The target is the polymerase beta nucleotidyltransferase domain-containing protein from Candidatus Bipolaricaulota.

Target sequence: MIESTPSLLLGPTVRHDGILARALGTAGAREGCSAQRFLADLRAGDPGAHSAFRYALAQEFCTYVSGLGSAFQAVYVYGSTMDGRTRPSSDVDIIAWVERKSDTVESLLWRLNRLLTQGYRTLTGCTSLRSLFDIHLVDNEDVELGRGYGSVIRSVWTAPVCLWRR

Starting nanobody (VHH), numbered sequentially along the chain: QVQLQESGGGLVQAGGSLRLSCAASGISSDFVIMAWYRQTPGKQRERIAIILSESLKIYVDSVKGRFTISRDDAKNTMYLQMNSLIPEDTAVYYCNLTEITEDGSKSFWGRGTQVTVSS

In silico complex, binder last:
């Protein structure tokens, strides 16, 4: 039996079928088409459908990480993902702001991304996608000091879209 | 290893009903997509229904409103309730399960069950 809530297990637990299904339903509804039509558009490689589905998946990713506790401060999307003409093989650029970087957090995000990538490939038929998300971790120090992708968050010229903030 | 066995096919008069079952064993992942396909001779296998979750079931237009996909996780069994059958529904019906892991996906198929709808 698969529960709708995160497991109480000590290690990372990824609830995968809920994320894909919710994202598909949300994206289809936003596009004003049936789930059947939306899925057909995805399998045909329609750039608008892929862009909508990826945005919904990024939002579900935010929901998932927000439920893991207080370590996560914000999640942003930036770069070419924002232009709305995403090719099926393109990834989604994400900046994930955590209080403190750790190998545990990095491993969790990497594993979640791999699982969602395989789910995306299976559902859409897009075998050329290597990675759904391109995730860049930043911590409080990076943001405060403007280091690496912490400076992208503070940019007034190319500010990323904040999907979720604590 | 995943194994799938369909049952419930047979001969039925137009307007009648059948319920197909797909019993699954050997599932090792909690990330699976299950679907029903059908195939008539000389045509490509057509996916007619997918169950992604209890709240998201997707049908092709030709069966929408007449067929219902469902899943009983306690029994590891998927069903296809087929109502208002017409001769064009005559086909071999296949159960499909795709297991998804961090490293890839693997599809498994049942042997199929024949459904024949007489006029």
């Amino acid at each position: 039996m698969i529960e709708s809530t995160p497991s109480l297990l000590l290690g990372p637990t990824v609830r995968h079928d809920g994320i894909l299904a919710r994202a598909l339903g949300t994206a289809g509804a936003r596009e004003g088409c049936s789930a059947q039509r939306f899925l057909a558009d995805l399998r045909a490689g329609d750039p608008g459908a892929h862009s909508a589905f990826r945005y919904a998946l990024a939002q579900e990713f935010c929901t998932y990480v927000s439920g893991l506790g207080s370590a996560f401060q914000a999640v942003y999307v930036y770069g070419s993902t924002m232009d709305g003409r995403t090719r099926p093989s393109s990834d989604v650029d994400i900046i994930a702001w955590v209080e403190r970087k750790s190998d545990t957090v990095e491993s969790l995000l990497w594993r979640l991304n791999r699982l969602l990538t395989q789910g995306y490939r299976t559902l859409t038929g897009c075998t050329s996608l290597r990675s759904l998300f391109d995730i860049h971790l930043v911590d409080n120090e990076d943001v405060e000091l403007g280091r690496g992708y912490g400076s992208v968050i503070r940019s007034v010229w190319t500010a990323p879209v904040c999907l979720w903030r604590r | 290893q995943v194994q799938l066995q369909e049952s419930g096919g047979g001969l039925v008069q137009a307007g009648g009903s059948l319920r197909l079952s797909c019993a699954a064993s050997g599932i090792s992942s909690d990330f699976v997509i299950m679907a029903w396909y059908r195939q008539t001779p000389g045509k490509q296998r057509e996916r007619i229904a997918i169950i992604l979750s209890e709240s998201l079931k997707i049908y092709v237009d030709s069966v929408k409103g007449r067929f219902t996909i469902s899943r009983d996780d306690a029994k590891n069994t998927m069903y296809l309730q087929m109502n208002s059958l017409i001769p064009e529904d005559t086909a071999v019906y296949y159960c499909n399960l795709t297991e998804i892991t961090e490293d890839g996906s693997k599809s498994f198929w049942g042997r199929g069950t024949q459904v024949t709808v007489s006029s």

All structures and outcomes here come from computation, and none from experiment.

## Variant 1: Leu56→Phe + Ser105→Ala

In the starting binder, Leu56 of CDR2 rests against target Ala21 and Leu24, and Ser105 of CDR3 hydrogen-bonds to target Thr122. The variant is a comparable predicted binder, so the starting design remains the incumbent. Phe56 meets target Leu24 and Ala35, binder Ile58 loses Ala35, and Ala105 gives up the hydrogen bond. The edits may each be neutral, or they may cancel.

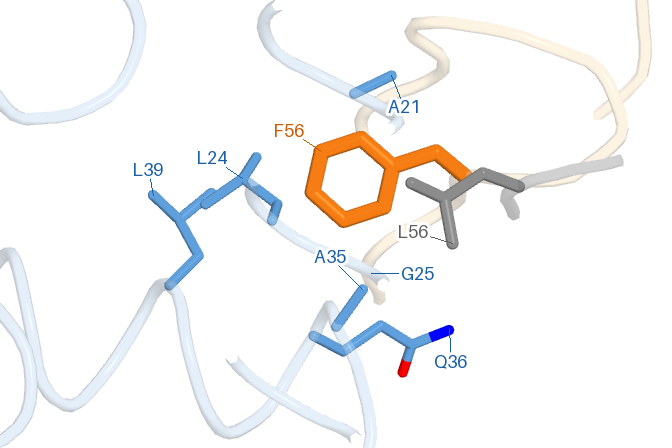
Leu56→Phe, with the old side chain in gray, the new one in orange, and target residues including Ala21, Leu24 and Ala35 in blue. Dashes in these pictures mark polar contacts in a single prediction; the text counts only contacts that most of the models share.

## Variant 2: Asp30→Ala

Asp30 in CDR1 lies against target His16 and hydrogen-bonds to it. Alanine here makes a poorer predicted binder than the incumbent. It only grazes target Thr13 and His16, so the cost probably comes from losing the fit between a polar side chain and the histidine.

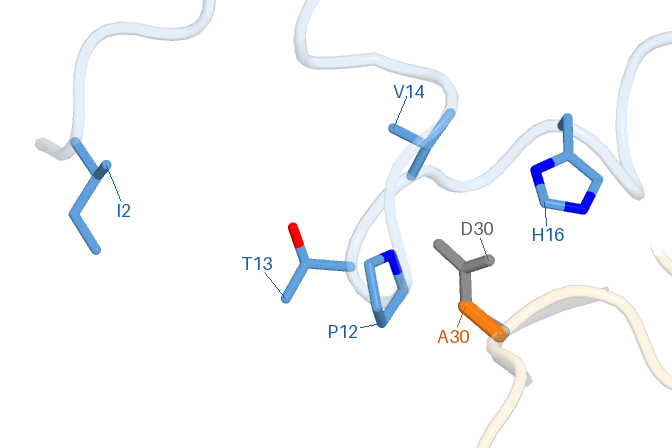
Asp30→Ala beside target Thr13, Val14 and His16.

## Variant 3: Ser53→Gly + Thr98→Asp

Ser53 in CDR2 just reaches target Ala21, and Thr98 in CDR3 just reaches target Thr122. The result is a much better predicted binder and becomes the incumbent. Gly53 sits lightly by target Asp17 and Gly18. Binder Asp98 and Ile33 now pack against target Thr122, and binder Leu52 against target Leu20 and Ala21. Removing the serine side chain may let the binder settle closer to the helices, though neither edit is tested alone.

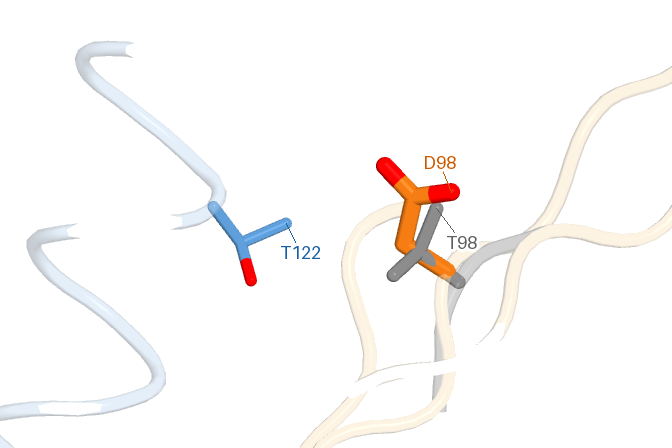
Thr98→Asp next to target Thr122.

## Variant 4: Gly53→Ser + Asp98→Glu

Binder Gly53 skims target Asp17 and Gly18, while Asp98 leans on target Thr122. Enlarging both gives a much poorer predicted binder. Glu98 keeps its contact, but the pose shifts: binder Ile33 leaves target Thr122 and Leu123, and binder Asp30 loses a backbone hydrogen bond to target Arg15. Added bulk at either position may prevent close seating.

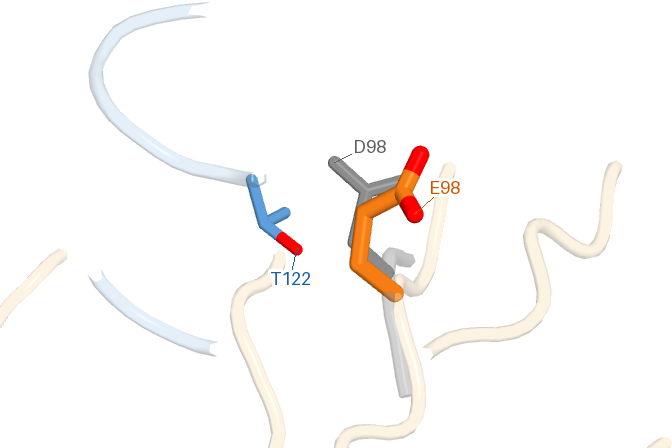
Asp98→Glu with target Thr122.

## Variant 5: Leu52→Lys

Leu52 in CDR2 packs against target Asp17, Leu20 and Ala21. With lysine, the design is a much poorer predicted binder. It cannot be placed reliably on the target, so its contacts are unknown. Burying a charge against leucine and alanine is probably costly, even with an aspartate nearby.

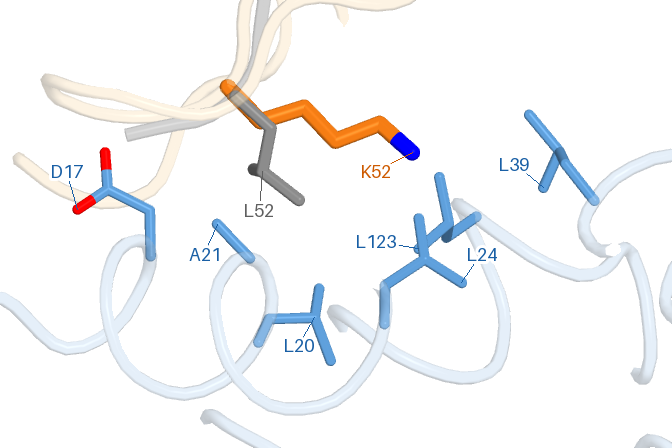
Leu52→Lys overlaid on the incumbent's pose, near target Asp17, Leu20 and Ala21.

## Variant 6: Leu52→Tyr

The same binder leucine, over target Asp17, Leu20 and Ala21, now becomes aromatic. This too is a much poorer predicted binder. Tyr52 hydrogen-bonds to the backbone of target Asp17 and contacts Leu20, Ala21 and Leu123, but binder Phe31 loses its hold on target Leu20. The larger ring may crowd a site that suits leucine, outweighing the new bond.

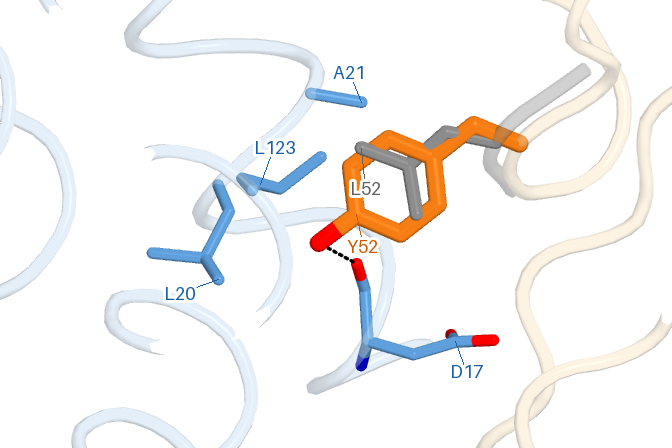
Leu52→Tyr among target Asp17, Leu20, Ala21 and Leu123.

## Variant 7: Asp103→Glu + Ser105→Pro

In CDR3, Asp103 forms a salt bridge with target Arg114, and Ser105 hydrogen-bonds to target Thr122. The pair of edits yields a poorer predicted binder. It docks differently, with Glu103 making backbone-to-backbone hydrogen bonds to target Ile19 and Leu20, and Pro105 lying against target Ile19, Tyr64 and Leu112. Proline restricts the backbone and may reshape the loop, but the two edits are not separated here.

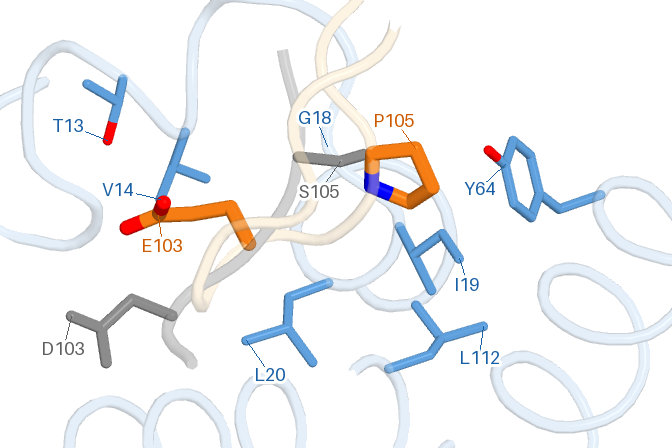
Asp103→Glu + Ser105→Pro, with the incumbent overlaid on the new pose, near target Ile19, Leu20, Tyr64 and Leu112.

## Variant 8: Phe31→Arg

Phe31 in CDR1 nestles among target His16, Asp17, Leu20, Leu115 and Gly119. Arginine in its place produces a much poorer predicted binder, and no dependable pose emerges. The ring bridges two helical stretches through a largely nonpolar site, which a flexible, charged side chain is unlikely to fill well.

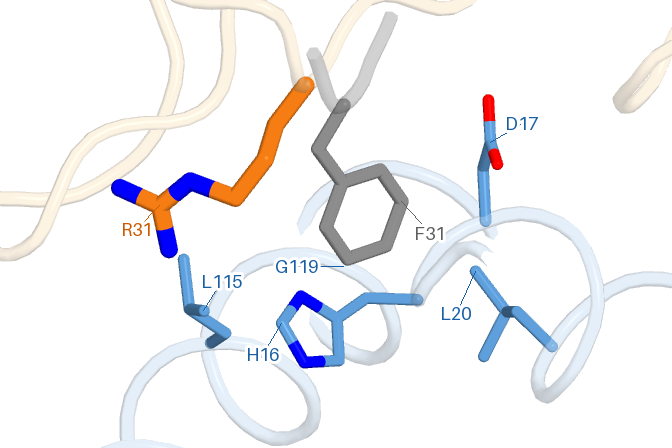
Phe31→Arg superimposed on the incumbent's pose, with target His16, Asp17, Leu20, Leu115 and Gly119.

## Variant 9: Gly53→Ser + Glu54→Asp

In CDR2, Gly53 brushes target Asp17 and Gly18, while Glu54 has no consistent partner. The variant is a poorer predicted binder than the incumbent. Asp54 also finds no partner, and Ser53 grazes target Ala21. The pose shifts, and binder Asp30 and Ile33 lose the same contacts as in variant 4. Both variants restore serine, which suggests that position 53 has little room for a side chain.

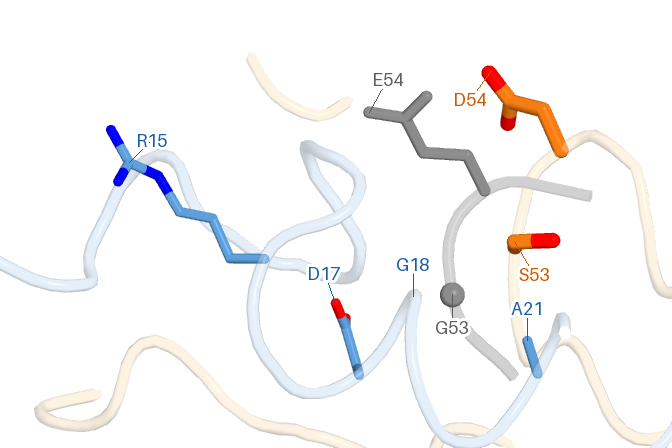
Gly53→Ser + Glu54→Asp with target Arg15, Asp17, Gly18 and Ala21.

## Variant 10: Ser105→Tyr

Binder Ser105, hydrogen-bonded to target Thr122, gives way to a far larger hydroxyl-bearing residue. A much poorer predicted binder results. Tyr105 hardly contacts the threonine. New contacts elsewhere, from binder Ile58 to target Leu39 and from binder Tyr59 and Asp61 to target Gln36, do not compensate. The ring may be too bulky for this part of CDR3 to sit as before.

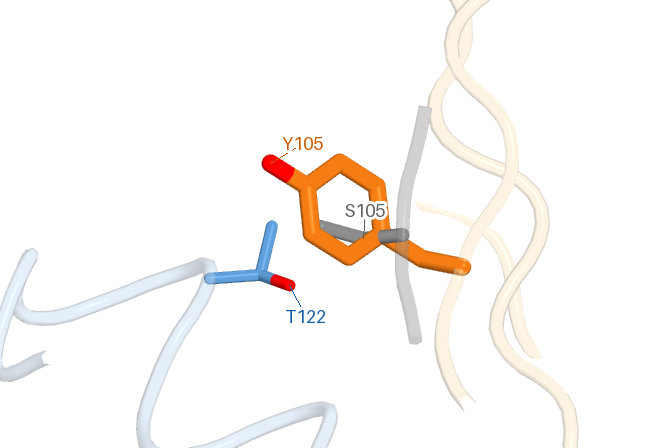
Ser105→Tyr beside target Thr122.

## Variant 11: Phe31→Arg + Asp103→Ala

These edits remove the CDR1 ring lying between target Leu20 and Leu115, along with the CDR3 carboxylate paired with target Arg114. Together they make a much poorer predicted binder, whose placement is uncertain. Phe31→Arg alone does as much in variant 8, so little can be inferred about Ala103.

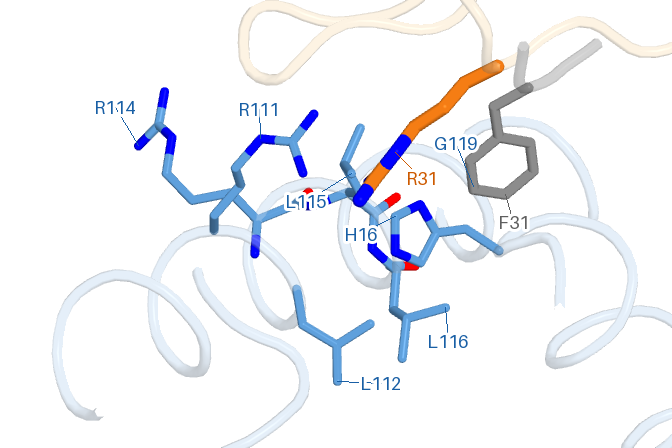
Phe31→Arg laid over the incumbent's pose, near target His16, Leu115, Leu116 and Gly119.

## Variant 12: Asp30→Asn + Ile58→His

The incumbent's Asp30 has a backbone hydrogen bond to target Arg15, and its Ile58, in CDR2, rests on target Ala35 and Gln36. The edited design is a much poorer predicted binder. Without a trustworthy pose, contacts cannot explain why. Losing a negative charge near the arginine could matter, as could placing a polar ring at a packing position.

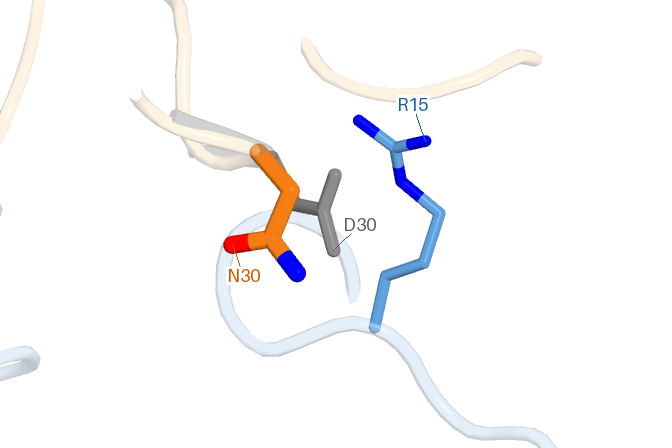
Asp30→Asn overlaid on the incumbent's pose, beside target Arg15.

## Variant 13: Leu56→Phe

Binder Leu56 touches target Ala21 and Leu24, and this time it is edited alone. The variant is a much better predicted binder and takes over as the incumbent. Phe56 keeps both contacts and extends to target Ala35 and Leu39, probably filling the nonpolar space between two helices more completely. Binder Asp30 gains packing on target Arg15 and hydrogen bonds to His16, while binder Asp103 loses its salt bridge to target Arg114.

The same edit brings no gain in variant 1. There it may be offset by Ala105, or it may need the seating that comes with Gly53 and Asp98.

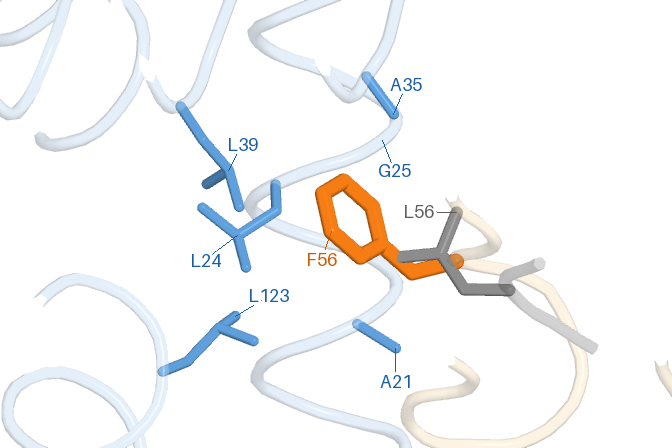
Leu56→Phe among target Ala21, Leu24, Ala35 and Leu39.

## Variant 14: Thr101→Ile + Asp103→Glu

In CDR3, Thr101 lightly touches target Leu115 and Gln118, and Asp103 now only skims target Arg114 and Gln118. The variant is neither a better nor a poorer predicted binder, and the incumbent stays. Both new side chains make the same faint contacts, suggesting that these positions contribute little in this pose.

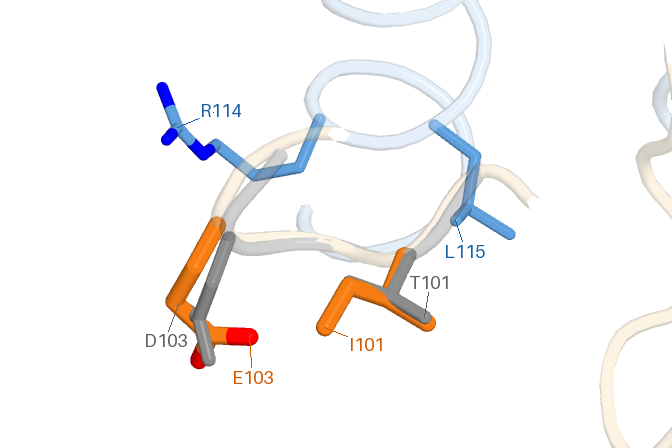
Thr101→Ile + Asp103→Glu near target Arg114 and Leu115.

## Variant 15: Phe56→Leu + Lys57→Thr

Binder Phe56 spans target Ala21, Leu24, Ala35 and Leu39, while its CDR2 neighbor Lys57 just reaches Ala35. Changing both leaves a much poorer predicted binder. Leu56 retains only Ala21 and Leu24, and Thr57 has no lasting contact. Binder Asp30 loses its recent gains, although the Asp103 salt bridge returns. This mirrors variant 13 and points to the missing ring as the likely main cause.

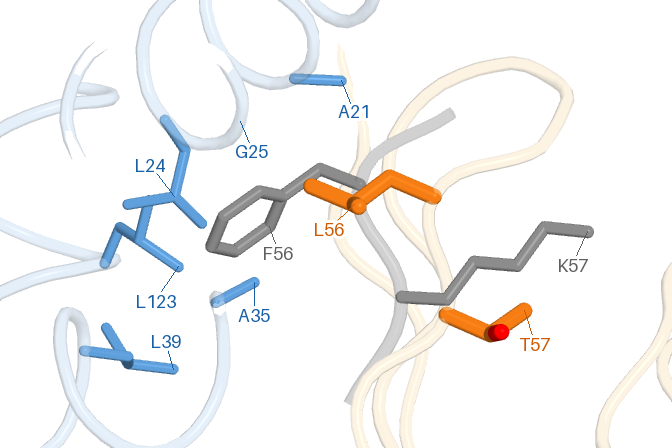
Phe56→Leu + Lys57→Thr with target Ala21, Leu24, Ala35 and Leu39.

## Variant 16: Ser105→Pro

Binder Ser105, still hydrogen-bonded to target Thr122, becomes proline with no accompanying edit. Against the incumbent, this is a much poorer predicted binder. The pose moves, Pro105 lands on target Ile19 and Tyr64, and binder Phe56 loses target Leu39. As in variant 7, proline may distort CDR3, with effects that spread across the interface.

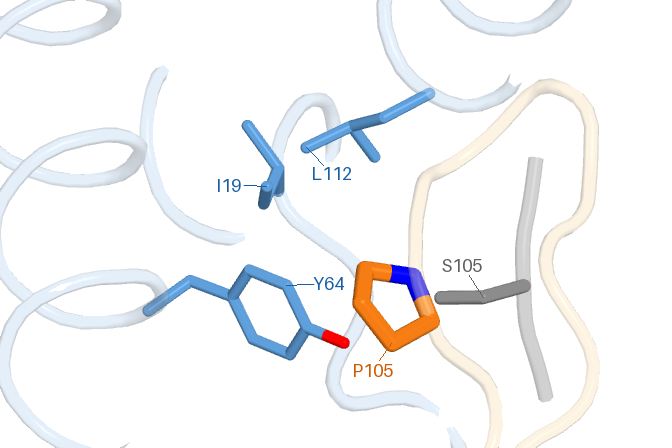
Ser105→Pro, with the incumbent superimposed on the new pose, near target Ile19, Tyr64 and Leu112.

## Variant 17: Asp98→Val

Asp98 in CDR3 packs against target Thr122. Valine gives an about equally good predicted binder, so the incumbent is kept. Val98 only grazes the threonine, binder Ser105 loses its hydrogen bond to it, and binder Phe56 gains target Leu123. Neither the charge at 98 nor that bond appears essential, though the added packing may mask a cost.

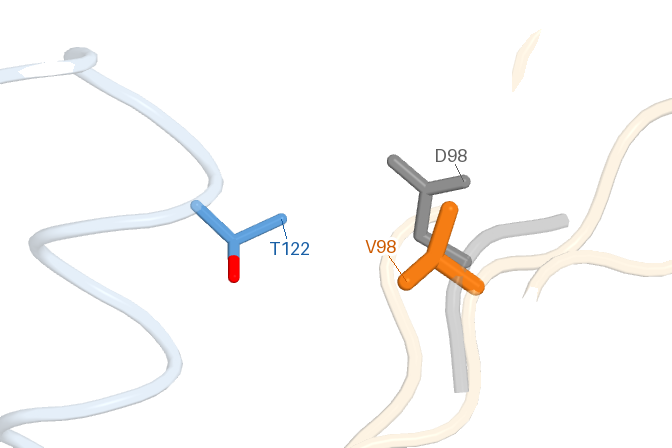
Asp98→Val beside target Thr122.

## The final design

The best design is variant 13, which carries Ser53→Gly + Leu56→Phe + Thr98→Asp. It is a much better predicted binder than the starting nanobody, and its interface is modelled with confidence.

Final sequence: QVQLQESGGGLVQAGGSLRLSCAASGISSDFVIMAWYRQTPGKQRERIAIILGESFKIYVDSVKGRFTISRDDAKNTMYLQMNSLIPEDTAVYYCNLDEITEDGSKSFWGRGTQVTVSS

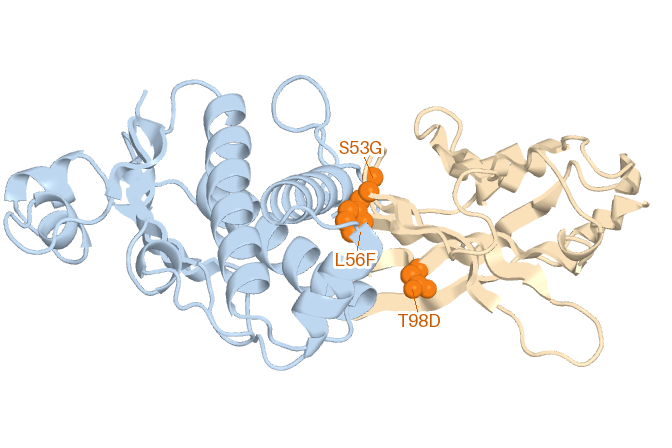
The whole final complex, with the target in pale blue, the binder in pale orange, and side chains that differ from the start as orange spheres.

## What the predictions favor

The predictions favor nonpolar side chains sized to fit the target's helices. Binder Phe31 lies between target Leu20 and Leu115, binder Leu52 covers target Leu20 and Ala21, and binder Phe56 reaches from target Ala21 to Leu39. The binder's Ile33, Ile58 and Ile100 extend this surface, though none is edited alone.

Around that core, the predictions favor binder Asp30 beside target Arg15 and His16. Binder Arg71, Asp73 and Glu102 form modelled salt bridges with target Asp17, Arg15 and Arg111, respectively, but their importance is untested. Small residues appear to suit two binder positions, glycine at 53 and serine at 105, while Val98 and the Ile101 and Glu103 pair are tolerated.

On these predictions, a binder should avoid positive charge at 31 or 52, tyrosine at 52 or 105, proline at 105, alanine at 30, and probably a return to serine at 53 or leucine at 56.